# Side-chain replacements in a minibinder for a Winogradskyella MORN repeat variant

The target is a MORN repeat variant from Winogradskyella.

Target sequence: MNFRLHLFLGFAIACLFKVTAQEIIDFDDLYIDDNNLIHKTSNDSLFSGICEKRRKNNHLVLEEYFENGIIKMAKYYYNGKKKIVSDSVIYNISKPFEYKTIYCFNLDSSLYEKESFDDDGKFILKEEFENEKLIYSCQYNGKKKHGKEFCYSKDGEPLEFRYANGKKLKTKM

Starting binder: MTREEVENLYELVLEAMDEVDDSDERREFSVPRYRFYREILMLLIYILREFNRQQRRRRRRRRRRR

A model of the two together, with the target as the first chain:
């Protein structure tokens, strides 16, 4: 009876170690192919895991997350001993290295921007958050405002504007 | 530009971003300037990735000759 329990515990522990293990690789040990897939220089296999890029002083700048050579996410860090995210990039896994969402945070993440892209990689929405509250948004068609813009006045009143092809539309007063 | 020049510029952009992070009082002022430098940093990282592709091609050619 005791050996059956030992076998189950041993197998469960081994499974836990497999689930938590991830390969961490240096940026210079990877290369990109003509289809924007990432390979290990050592054996040309598609990479799955975490790629690190650092400053000359060895401080972490960037972590990139890959699955079967496809970039999924990147985290950029503020300089320092603590890992404080400055930017987070979510990629379109169907179109490697095209953006889906980009976050940009201040030091304590009390304020951040969120940029959204459509499936063709076109910029379509900017949002700004203060303490998790939406305080600004604007719709885009690529480089030009197109659609609704939302913000607050100095007095805290919600304001809405509309744009067509970068030009603010008049509202009836 | 050489790889070394791009790596030097990468380090300079990071130093500029550090000064923005430490000095800015409000999100409105800090985020636009930081975002500008971040976009340059992302471009430099793309260029360094292209250098890694070229270095891999040179190493592959040398191994075939040996």

Every structure and change in binding here is computed, not measured.

## Arg38 to Asn and Leu41 to Ile

Carrying Arg38 to Asn and Leu41 to Ile, the binder is predicted to bind like the starting design. In helix 2, position 38 trades its salt bridge with target Asp87 for a hydrogen bond, while Ile41 only grazes target Tyr76, against which leucine packs. The pair seems tolerated, but is not kept.

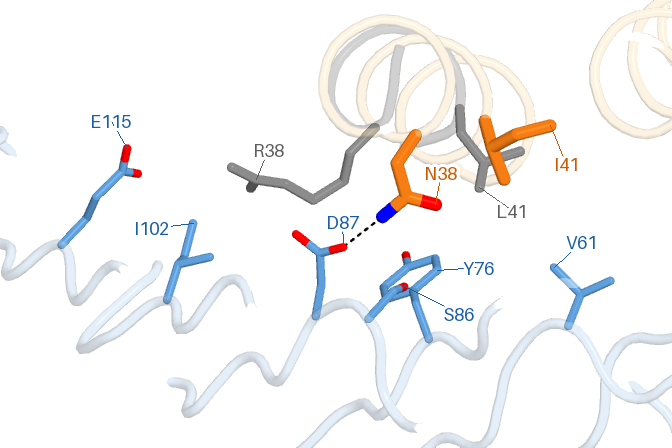
Arg38 to Asn and Leu41 to Ile near target Asp87 and Tyr76, with old side chains gray, new ones orange and target residues blue. Here and below, any dashes link polar atoms that lie close in one sampled model; the text follows the consensus of the predictions, so the two can differ.

## Ile45 to Tyr

Judged against the starting design, Ile45 to Tyr confers diminished predicted binding. This helix 2 isoleucine sits against target Phe27, Leu62 and Tyr76. Tyrosine keeps those partners and reaches target Lys53, but binder Arg57 loses its salt bridge to target Asp34. The ring may be too bulky for this hydrophobic patch.

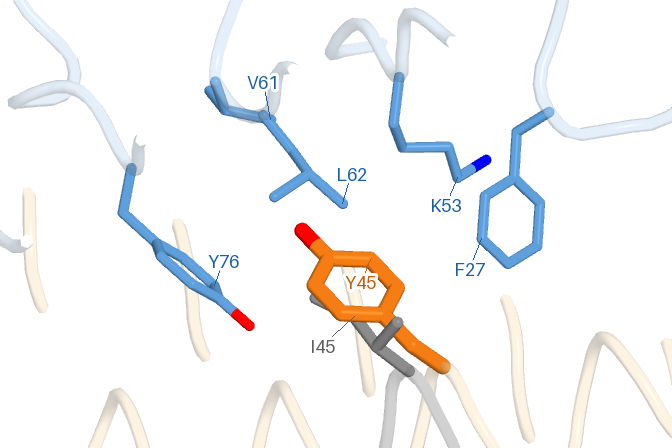
Ile45 to Tyr among target Phe27, Lys53, Leu62 and Tyr76.

## Arg3 to Asn and Glu11 to Gln

After Arg3 to Asn and Glu11 to Gln, the binder is expected to match the starting design in affinity. In helix 1, Arg3 pairs with target Asp28, while Glu11 rests on target Arg55 and Lys56. Neither new residue holds a steady contact, but the binder docks differently, so the tie says little about their worth in the original pose.

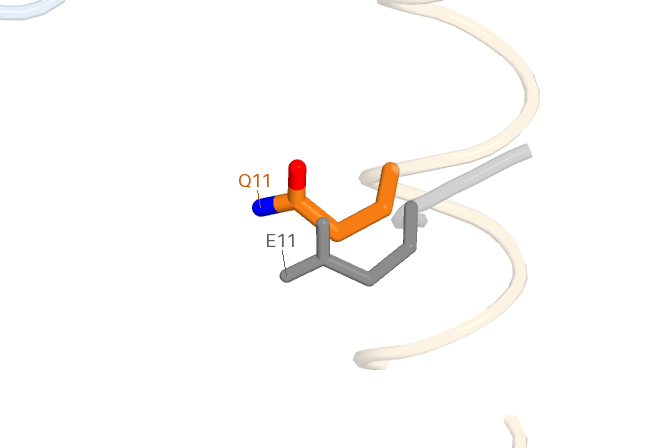
Glu11 to Gln, with the old binder laid onto the new pose.

## Tyr10 to Phe and Arg53 to Gln

Together, Tyr10 to Phe and Arg53 to Gln probably make no difference to predicted binding. Phe10, in helix 1, still lies against target Lys53 and Val61 but lacks the hydroxyl that bonds to the target's Arg54 backbone. Gln53, in helix 2, swaps a salt bridge with target Asp34 for hydrogen bonds to that residue and the target's Ile32 backbone, which may compensate.

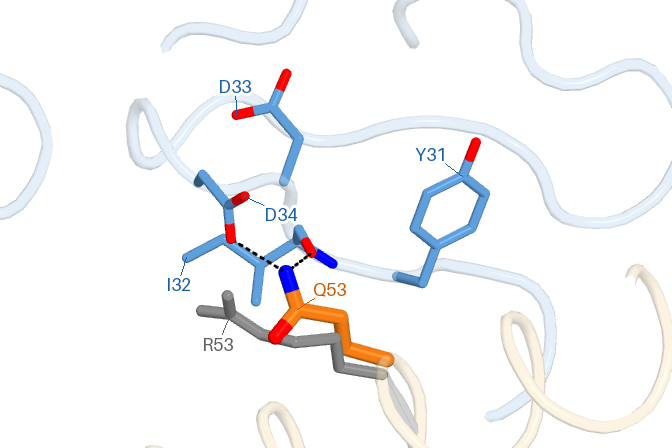
Arg53 to Gln beside target Ile32 and Asp34.

## Val31 to Arg

In the models, Val31 to Arg appears to boost binding over the starting design. Valine at this helix 2 position has no steady partner, whereas the longer arginine hydrogen-bonds to target Tyr78. That added reach plausibly outweighs some packing lost at binder Met42 and Ile45. Arg31 is carried forward into the best design so far.

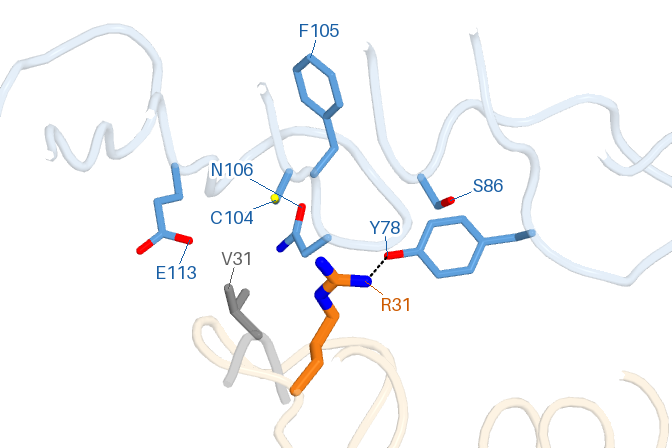
Val31 to Arg near target Tyr78, Asn106 and Glu113.

## Leu14 to Arg and Glu28 to Pro

With Leu14 to Arg and Glu28 to Pro, modelled binding falls far below the best design so far. Leu14, in helix 1, packs against target Arg55 and Val61. The variant docks differently, with Arg14 pairing with target Asp28, and Pro28 lying on target Tyr78 and Ser86 rather than brushing Asn106 and Leu111. Arginine may be repelled from its original site, or proline may distort helix 2; the pair cannot separate these.

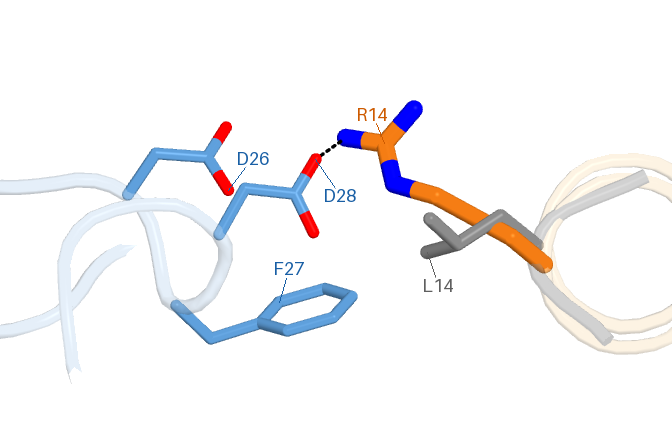
Leu14 to Arg near target Phe27 and Asp28, with the old binder laid onto the new pose.

## Tyr10 to Asp

Carrying Tyr10 to Asp, the binder is predicted to bind far worse than the best design so far. Tyrosine lies along target Lys53 and bonds to the target's Arg54 backbone; with aspartate, no reliable docking emerges. Since phenylalanine is tolerated in the earlier pair, the ring's packing likely matters more than its hydroxyl.

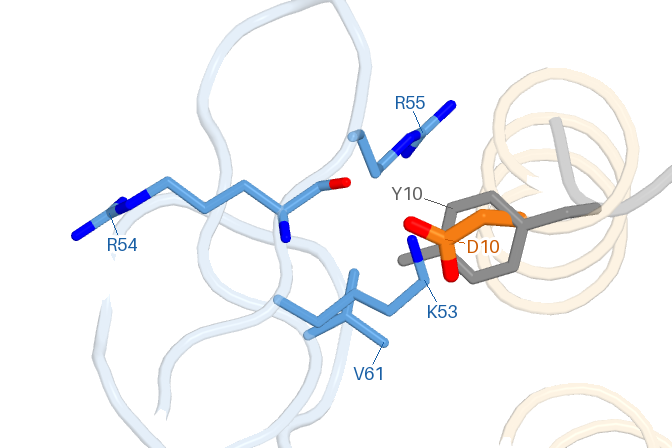
Tyr10 to Asp near target Lys53 and Arg54, with the variant laid onto the earlier design's pose.

## Ile47 to Met

Judged against the best design so far, Ile47 to Met confers essentially no change in predicted binding. Neither side chain at this helix 2 position steadily engages the target, which likely explains the indifference. Ile47 stays.

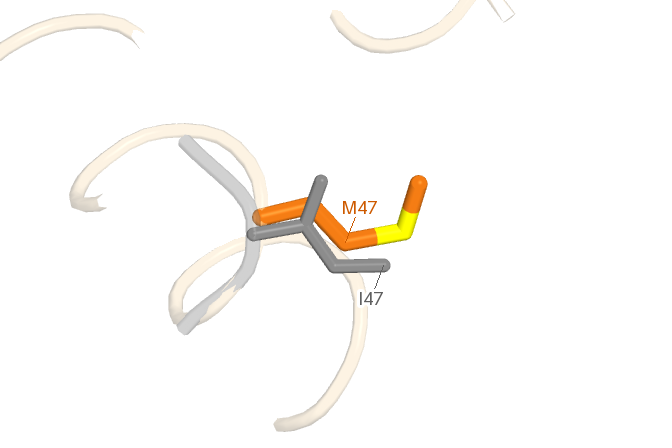
Ile47 to Met, with no target residue close enough to draw.

## Glu11 to Tyr

After Glu11 to Tyr, the binder is expected to lose much affinity relative to the best design so far. Tyrosine still touches target Lys56, but gives up glutamate's hydrogen bond to that backbone and its packing on target Arg55. Binder Tyr10 and Leu14 also lose hydrogen bonds. Because the Gln11 variant ties without this charge, albeit in another pose, the ring's bulk may be the problem.

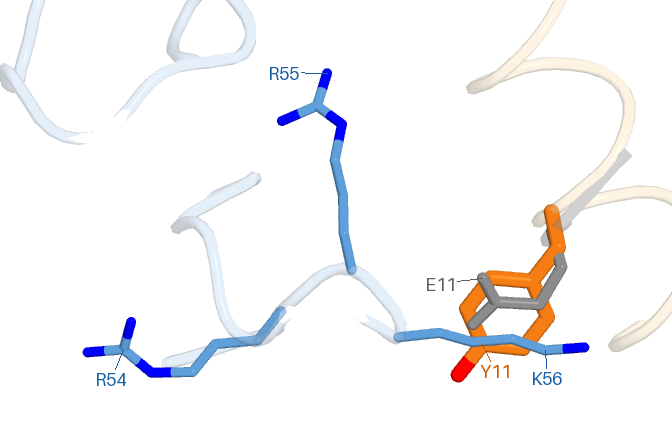
Glu11 to Tyr beside target Arg55 and Lys56.

## Met17 to Glu and Arg27 to Glu

Met17 to Glu with Arg27 to Glu probably impairs binding severely, according to the prediction. Met17, in helix 1, only skims target Asn79, and Arg27, in helix 2, skims target Asn106 and Leu111. The variant has no dependable pose. Those faint contacts hardly explain the drop, though added negative charge near acidic target residues might.

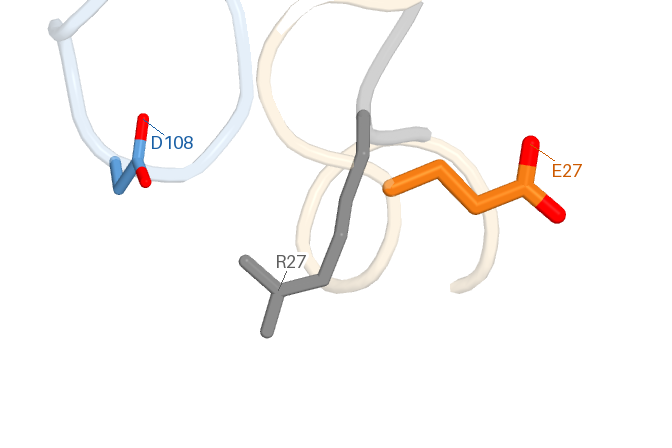
Arg27 to Glu near target Asp108, with the variant laid onto the earlier design's pose.

## Ile45 to Phe

In the models, Ile45 to Phe appears to compromise binding. Phenylalanine keeps target Phe27, Lys53 and Leu62 and adds Tyr76, yet binder Phe29 comes away from target Leu111 and Tyr112. Tyrosine also fares worse here, so the aromatic ring, rather than a hydroxyl, probably unsettles the helix's fit.

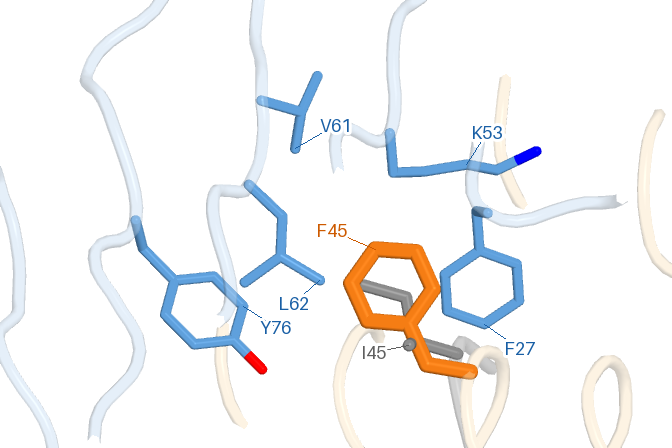
Ile45 to Phe among target Phe27, Lys53, Leu62 and Tyr76.

## Leu41 to Tyr

The Leu41 to Tyr variant's predicted binding falls well short of the best design so far. Leucine here just brushes target Val61, while tyrosine packs against target Tyr76, and binder Glu11 gains a salt bridge with target Arg55. These contacts do not explain the loss; crowding by the ring is one possibility.

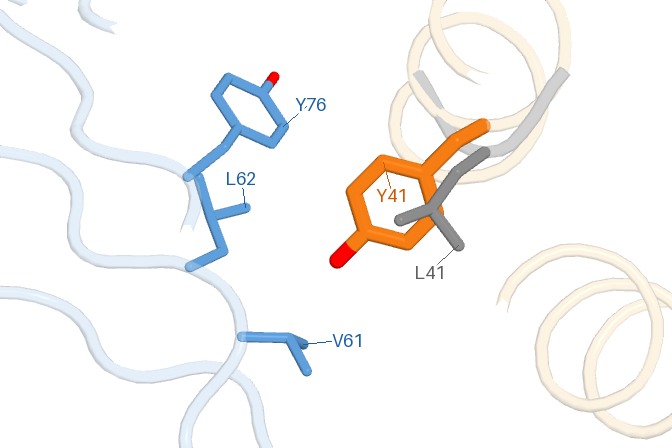
Leu41 to Tyr near target Val61, Leu62 and Tyr76.

## Arg35 to Gln and Asn52 to Gln

Carrying Arg35 to Gln and Asn52 to Gln, both in helix 2, the binder is predicted to bind like the best design so far. Position 35 surrenders salt bridges to target Glu113 and Glu115. The longer Gln52 keeps the hydrogen bond to the target's Phe27 backbone, adds one to its Leu30 backbone and packs on its Phe27 and Tyr31. Loss and gain may cancel, and neither replacement is kept.

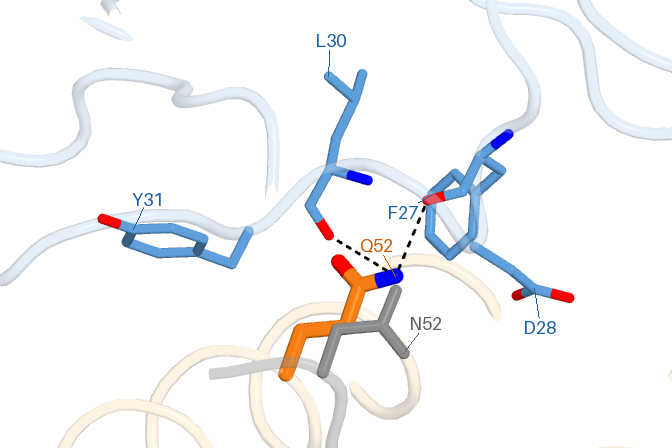
Asn52 to Gln beside target Phe27, Leu30 and Tyr31.

## Met17 to Glu and Leu41 to Met

Judged against the best design so far, Met17 to Glu with Leu41 to Met confers weaker predicted binding. Both positions stay marginal, by target Asn79 and Val61 respectively. Elsewhere, binder Phe29 loses its packing on target Leu111, Tyr112 and Glu128. That shift may contribute, but cannot be pinned on either replacement.

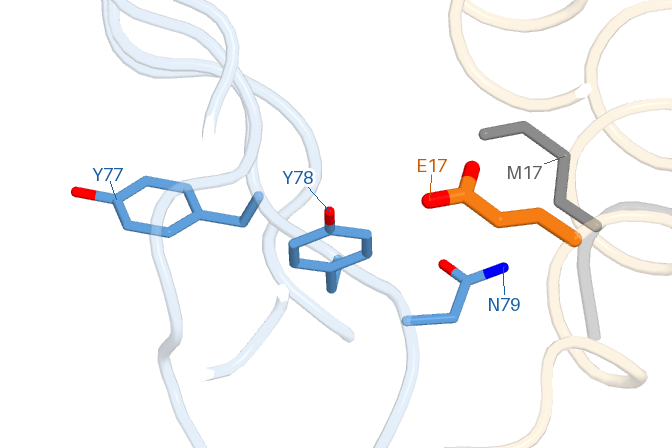
Met17 to Glu near target Tyr78 and Asn79.

## Ile45 to Lys

After Ile45 to Lys, the binder is expected to show a large loss in affinity relative to the best design so far. It docks differently, with lysine leaving target Lys53 and Leu62 and bonding to the target's Phe27 and Leu30 backbones. Burying a charge in the original hydrophobic patch, beside another lysine, is probably too costly.

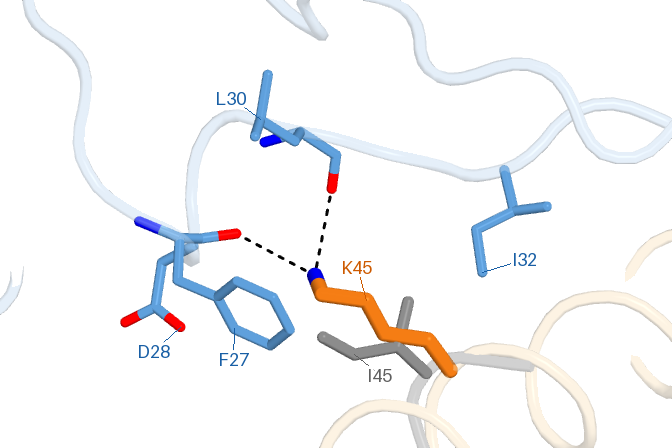
Ile45 to Lys near target Phe27 and Leu30, with the old binder laid onto the new pose.

## Tyr34 to Arg and Arg57 to Met

Together, Tyr34 to Arg and Arg57 to Met probably improve predicted binding. In helix 2, position 34 exchanges contacts with target Tyr78 and Ser86 for a salt bridge to target Asp87. Position 57 goes the opposite way, trading a salt bridge with target Asp34 for packing on target Tyr31. Binder Arg31 and Arg38 also reach target Asn106 and Glu115, respectively. Arginine plausibly suits this acidic stretch, but neither replacement can take sole credit. Both join Arg31 in the best design so far.

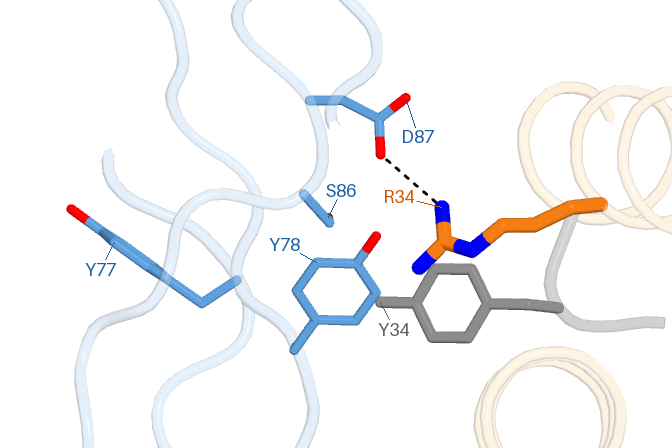
Tyr34 to Arg near target Tyr78, Ser86 and Asp87.

## Met17 to Glu and Glu50 to Arg

In the models, Met17 to Glu with Glu50 to Arg appears to compromise binding. Position 17 has no steady partner either way, and position 50, in helix 2, still only grazes target Ile32. The effect may be indirect, as binder Arg31 loses target Asn106 and binder Arg38 loses target Ile102 and Glu115. Every Glu17 variant fares worse, though none tests it alone.

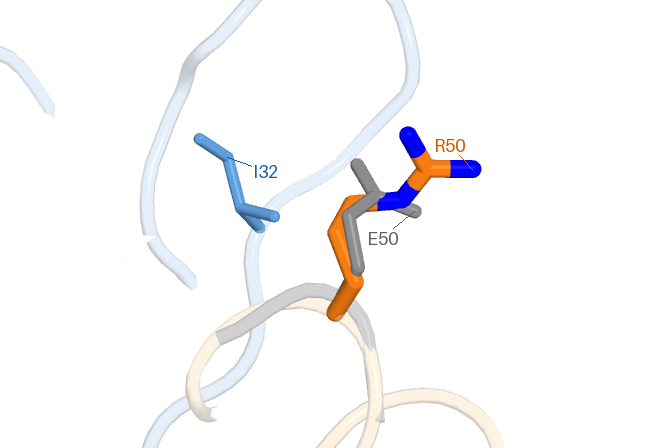
Glu50 to Arg beside target Ile32.

## What this target wants from a binder

The best design overall carries Val31 to Arg, Tyr34 to Arg and Arg57 to Met. It has a confidently modelled interface and is predicted to bind far better than the start.

Final binder: MTREEVENLYELVLEAMDEVDDSDERREFSRPRRRFYREILMLLIYILREFNRQQRMRRRRRRRRR

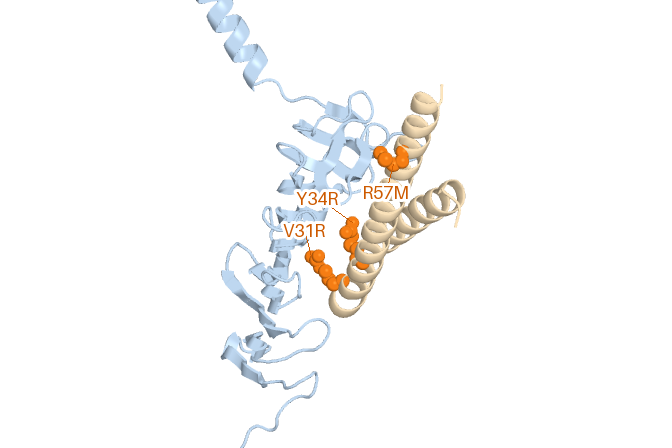
The final complex, with the target pale blue, the binder pale orange and the side chains that differ from the start as orange spheres.

The predictions favor long, positive side chains along helix 2, where binder Arg27, Arg31, Arg34, Arg35 and Arg38 meet target Asp87, Glu113, Glu115 and Glu128. Only Arg31 is supported by a lone replacement, and paired replacements tolerate an amide at 35 or 38. Farther along, binder Arg49, Arg53 and Arg56 pair with target Glu64, Asp34 and Asp44, while Met57 rests on target Tyr31.

Between those charged stretches, the models prefer compact aliphatic residues, with binder Leu41 and Ile45 facing the patch around target Phe27, Leu62 and Tyr76. On helix 1 they favor an aromatic ring at 10 and retaining Glu11 and Leu14 against target Arg55.

They disfavor aromatic rings at binder positions 11, 41 and 45, lysine at 45 and aspartate at 10, even where a larger side chain touches more of the target. Glu17, Glu27, Arg14, Pro28, Met41 and Arg50 also deserve caution in the binder, though each is seen only in combination.